The target is an SDR family NAD(P)-dependent oxidoreductase from Paenibacillaceae. The site comprises a β-strand near the start of the chain, together with neighbouring helices and loops.

Target sequence: MIAGGGHIVQISSMAGHYSIPGMGLYCSSKWAVEGAFEALAKEVAPFNIKTIMVEPGGIRTNFITSNAVFGERMDEYRDTEAGQFVSLMMGELPVDMSMFNQMVVGDPDKMAQQIIRRVDQGEGPLRIALGSDAYEQIRAALLDRLAALEAQKELAYSTDSDDVVKPF

Starting minibinder, 86 residues: SSKIIIMDGSFPGQALVIDRKEGKAEIVDLSDPNLEVLHEIDLNFRELSAVIPQIDSNDKIFRLILKDKEGRSYRYDVEDKEFREN

Co-folded model of the target and the binder:
Amino acid sequence: MIAGGGHIVQISSMAGHYSIPGMGLYCSSKWAVEGAFEALAKEVAPFNIKTIMVEPGGIRTNFITSNAVFGERMDEYRDTEAGQFVSLMMGELPVDMSMFNQMVVGDPDKMAQQIIRRVDQGEGPLRIALGSDAYEQIRAALLDRLAALEAQKELAYSTDSDDVVKPF
Amino acid sequence: SSKIIIMDGSFPGQALVIDRKEGKAEIVDLSDPNLEVLHEIDLNFRELSAVIPQIDSNDKIFRLILKDKEGRSYRYDVEDKEFREN
Repeated sequence: MIAGGGHIVQISSMAGHYSIPGMGLYCSSKWAVEGAFEALAKEVAPFNIKTIMVEPGGIRTNFITSNAVFGERMDEYRDTEAGQFVSLMMGELPVDMSMFNQMVVGDPDKMAQQIIRRVDQGEGPLRIALGSDAYEQIRAALLDRLAALEAQKELAYSTDSDDVVKPF
Repeated sequence: SSKIIIMDGSFPGQALVIDRKEGKAEIVDLSDPNLEVLHEIDLNFRELSAVIPQIDSNDKIFRLILKDKEGRSYRYDVEDKEFREN
């Protein structure tokens, strides 16, 4: 399809790095995209095919996104934070557009411009985060996971087979 | 390097293939081993600075959001095959 080179742009999400209560299926799909596209990027690099994974936060539009998938909701979730977020996304709660706009910071035109600029640069990191919410949420998730991993190095190494000569 | 493939949703799924030199876009199903072109879209009606697909709950591209270089915004609904100014 792009045998003479080109760009593959995958739209992921900040939700590819952490999960949101009530949106487990959506977040799972973006986690899978993160893994699958990272593997694809390595596979196509020898063919001089450039790859970009875009990780937006919330994006202001004239409509609530249609790509969210809501599972069957249990009544005991309804008053929790997750249940209230799901109710908002399903349109069950009144939405004050001024309040919604403070919760959703992304400007779709600015995001599109940055995607095009990254494509035109031709080189750069695999992932680009777009939106201050994406930056802060991804950063927090990665720092938490890194800290937890680093605290357990001795535990992880302790499960090597006894005959390993050179651990990783 | 004039082609850009944009994917959103599940793997394998639909992709938007943009040829900036020829001014056209195609929607292709990457799960189809024949890579059948499902839709072909002529983008030459404006000088565009951005084209972004939107997917539905079944991970199918149903709309393109377009921006021209003068900052005007448009949408293209795949079912209607019509461009509309936003």

All structures and effects on binding described here are computed, and none has been measured experimentally.

In the starting model, binder residues K3, I5 and M7 pair through backbone hydrogen bonds with target residues H7, V9 and I11. Hydrophobic contacts surround this pairing, and binder D8, R20 and K67 form salt bridges with target K30, D120 and D109, respectively. Each trial modifies the best design so far, termed the parent sequence, and is compared with it.

Trial 1 introduces N86S at the binder's C-terminus, which has no persistent contact with the target. The mutation is predicted to be essentially binding-neutral and is not retained. Serine is likewise unengaged, which probably explains the indifference.

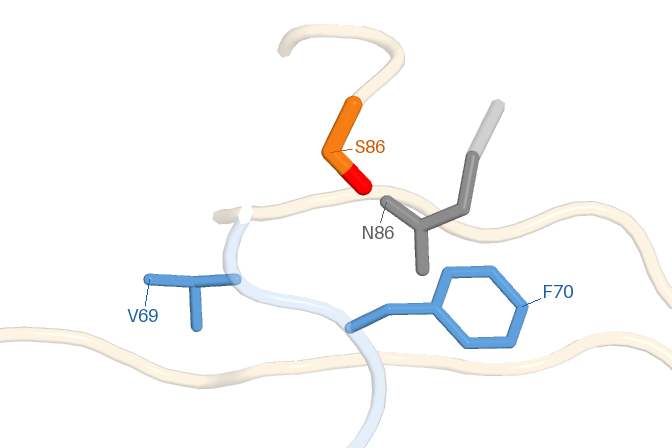
N86S, with the old side chain in gray, the new in orange, and target V69 and F70 in blue. These views use one predicted model apiece and draw its polar contacts as dashes; the text counts only contacts that most of the models share.

Trial 2, I4Y/I52Y, replaces two strand isoleucines that rest against target V119 and A112, respectively. Against the parent sequence, the computed outcome is negative for binding. The binder can no longer be placed reliably. Tyrosine may be too bulky for this helical face, although neither mutation is isolated.

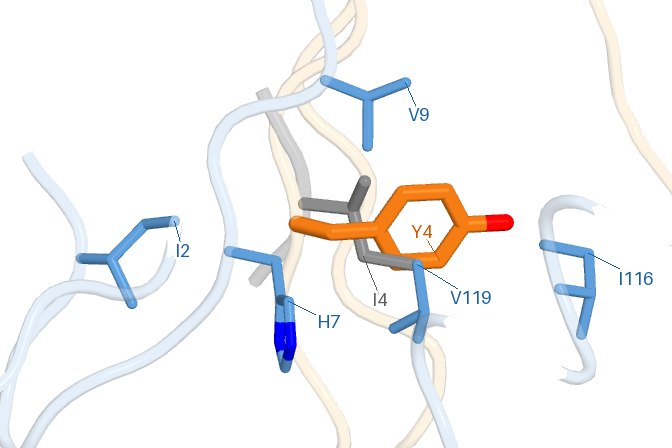
I4Y, shown with target V9, I116 and V119.

Trial 3, S57D/N86S, alters a loop serine that grazes target S66, along with the free terminus. With both mutations present, predicted affinity is about unchanged, and the parent sequence stands. D57 only brushes target S66 and N67, perhaps too lightly to matter, while some packing against target M1 and I8 disappears at no evident cost.

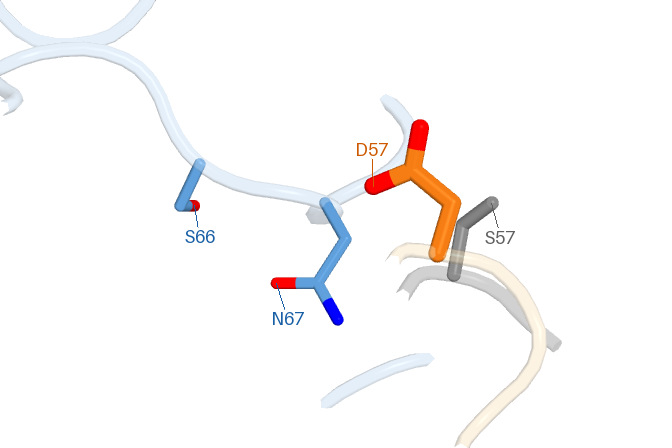
S57D, shown with target S66 and N67.

Trial 4 is M7P/D59G. Binder M7 hydrogen-bonds to the target strand and lies against target I8, Q10 and F37, whereas loop residue D59 has no stable partner. As a result of the pair, modelled affinity is lost. No dependable binding mode emerges, plausibly because proline lacks the amide hydrogen needed for strand pairing, though the glycine may contribute.

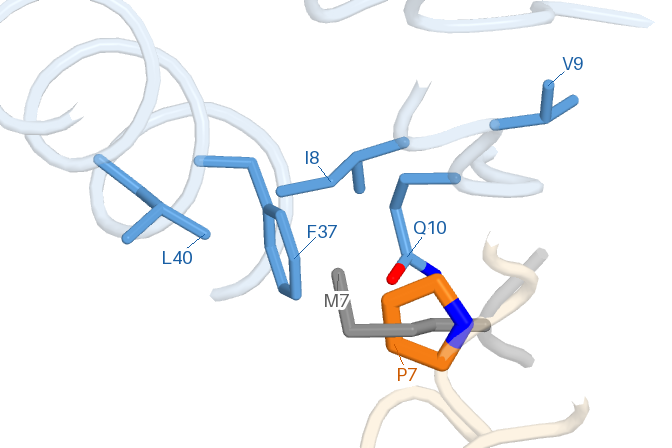
M7P, shown with target I8, V9, Q10 and F37.

Trial 5, L35A/P53L, changes a loop leucine and a strand proline, neither in sustained contact with the target. The variant's predicted affinity appears higher than that of the parent sequence, and both mutations are carried forward. A35 skims target M1, and L53 remains unengaged. Binder A50 and I52 gain packing against target A112 and P108, I6 moves from target I11 to V9, and M7 loses some contacts. Removing the proline may regularize its strand, but the two effects cannot be separated.

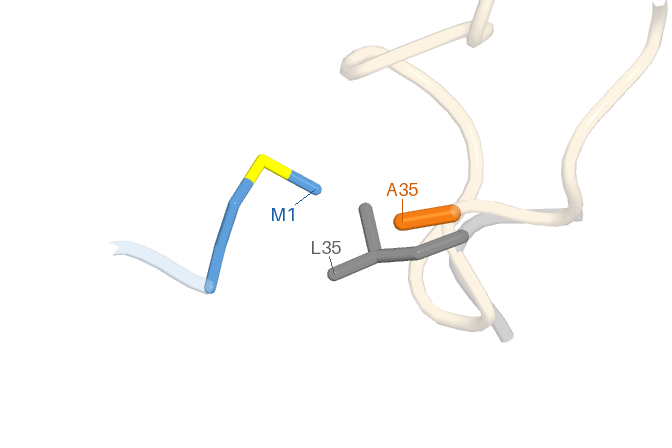
L35A, shown with target M1.

Trial 6, G9H/D59L, replaces a loop glycine lying lightly against target Q10, I11, K30 and V33, and the unengaged D59. The pair is expected to weaken the complex. H9 meets target V33 and L59 finds no partner, while binder F11 loses its packing with target Q10 and A36, and I6 with target V9. A side chain at position 9 may displace its neighbours.

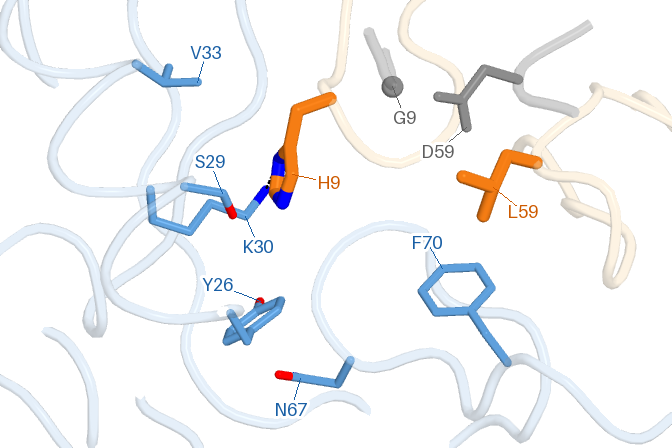
G9H/D59L, shown with target K30, V33, N67 and F70.

Trial 7, R20L, replaces the loop arginine that forms a salt bridge with target D120. It is predicted to be a large loss for binding. The model no longer settles on a complex. Since leucine cannot complement the carboxylate, this single mutation suggests that the charge pair anchors the binder.

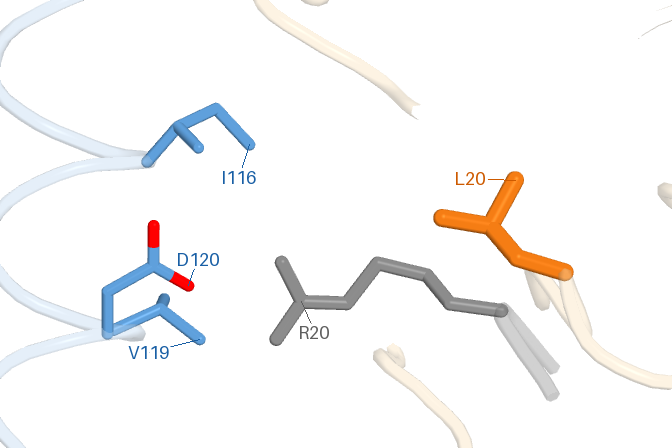
R20L, shown with target I116, V119 and D120.

Trial 8, S57E/N86S, changes two loop residues that lack lasting target contacts in the parent sequence. The computed outcome is positive for binding, and both are retained. E57 just reaches target N67, and S86 remains free. The earlier neutrality of N86S points tentatively to the glutamate, which extends farther than the aspartate of trial 3. The parent sequence has since changed, however, and so faint a contact hardly explains the gain.

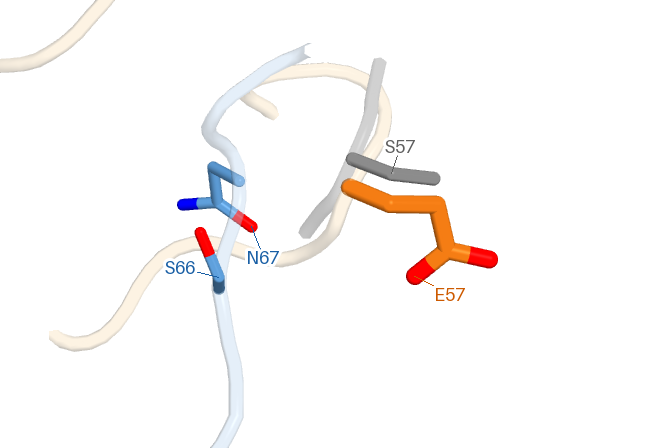
S57E, shown with target S66 and N67.

Trial 9 is S1L/M7I. Binder S1 touches target G5 and hydrogen-bonds to its backbone, while M7 now holds only its backbone bonds to target V9 and I11. Once both mutations are present, predicted affinity is much lower. L1 spreads over target G5, G6 and H7, and I7 keeps the pairing and adds contact with target Q10. Yet the binder shifts, separating its D8 from target K30 and its F11 from target A36. Either the larger terminus or the β-branched isoleucine could force this movement.

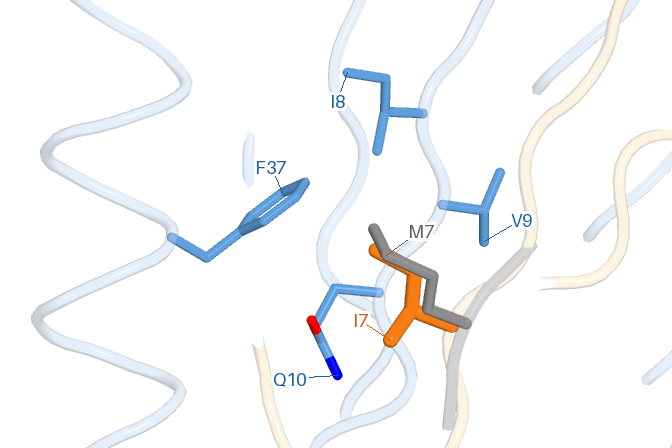
M7I, shown with target I8, V9, Q10 and F37.

Trial 10, I52T, alters the strand residue lying against target P108 and A112. As a result, predicted affinity is gained, and T52 joins the parent sequence. Threonine makes only glancing contact with A112, but binder V51 now forms a backbone hydrogen bond with that residue and packs against target I115. The backbone of binder G9 also bonds to target Q10. A smaller side chain probably lets the strand approach the helix, consistent with the poorer result for the variant bearing tyrosine here.

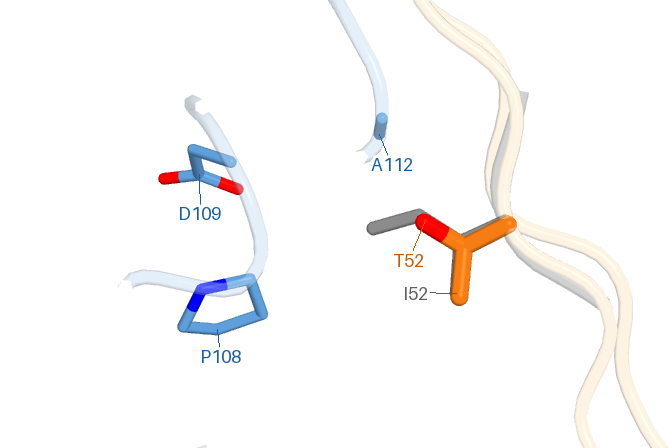
I52T, shown with target P108, D109 and A112.

Trial 11 is I4T/F11N. Binder I4 contacts target V119, and loop residue F11 nestles among target Q10, A36, F37 and L40. The variant's modelled affinity appears far lower than that of the parent sequence. Its placement becomes uncertain, presumably because smaller polar side chains cover these largely hydrophobic patches poorly. Each mutation's share is unknown.

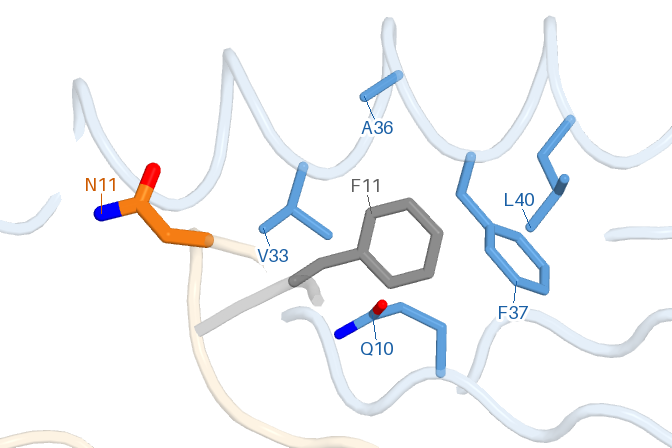
F11N, shown with target Q10, A36, F37 and L40.

Trial 12, F62G/R63L, replaces a strand phenylalanine that meets target F63 and an adjacent arginine with no regular partner. The pair is expected to weaken the complex. Neither new residue engages the target, and binder G9 loses its bond to target Q10, although M7 regains target F37. The missing aromatic contact is a likely cause, and glycine may also destabilize the strand.

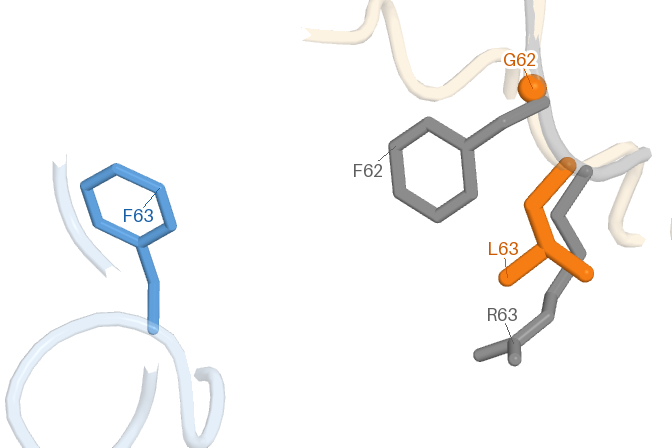
F62G/R63L, shown with target F63.

Trial 13, M7A/A50S, changes the strand-pairing methionine and an alanine seated against target A112 and Q113. It is predicted to be a large loss for binding. A7 preserves the backbone pairing, but S50 only skims target D109 and A112. Binder V51 loses its bond to target A112, while L48 and I6 leave target I116 and V9. The hydroxyl may disturb a close fit against the helix, and methionine may provide support that its direct contacts do not reveal.

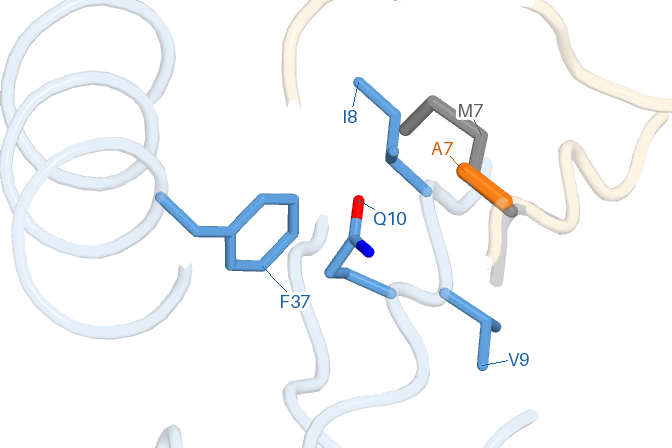
M7A, shown with target I8, V9, Q10 and F37.

Trial 14, I4Y/D8M, replaces the isoleucine facing target V119 and the loop aspartate that touches target I11 and pairs with K30. Against the parent sequence, the computed outcome is strongly negative for binding. No reliable arrangement is found. Crowding at position 4, loss of the salt bridge, or both may be responsible.

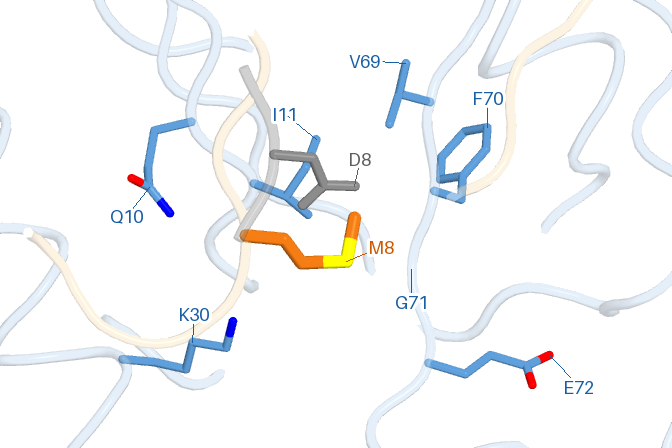
D8M, shown with target Q10, I11 and K30.

Trial 15, L48I/Q54E, changes a loop leucine resting on target I116 and a strand glutamine without a stable partner. With these mutations, expected affinity is about unchanged, and they are not retained. I48 maintains the contact and E54 stays unengaged, suggesting that either aliphatic isomer serves at position 48.

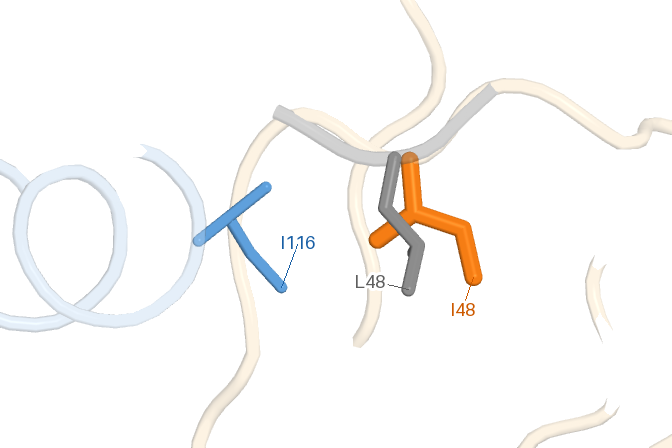
L48I, shown with target I116.

The best design overall is that of trial 10, which carries L35A/I52T/P53L/S57E/N86S. It is predicted to bind far better than the starting design, and its interface is modelled with confidence.

Final sequence: SSKIIIMDGSFPGQALVIDRKEGKAEIVDLSDPNAEVLHEIDLNFRELSAVTLQIDENDKIFRLILKDKEGRSYRYDVEDKEFRES

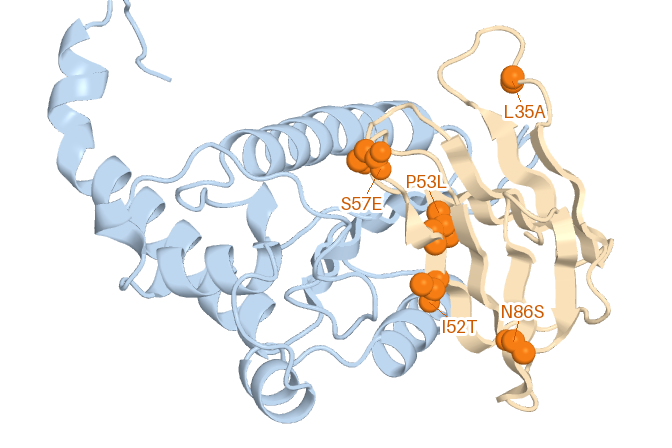
The final complex, with the target in pale blue, the binder in pale orange, and side chains that differ from the start as orange spheres.

The predictions favour a binder that pairs with the target strand through the backbone of positions 3, 5 and 7, with methionine at 7 and glycine at 9 preferred among the variants tried. Hydrophobic side chains flank this pairing: binder I4 against target V119, F11 against target A36, F37 and L40, and F62 against target F63. Complementary charges are also favoured, most clearly binder R20 opposite target D120, with less direct support for D8 opposite target K30.

Along the target helix bearing A112 and I116, the models prefer a close approach, with an aliphatic residue at binder position 48, alanine at 50, valine at 51 and the compact threonine at 52. Although much of the evidence comes from paired mutations, the predictions argue against proline in the interface strands, bulky aromatics at positions 4 and 52, polar replacements at 4, 11 and 50, and new contacts obtained at the expense of a salt bridge.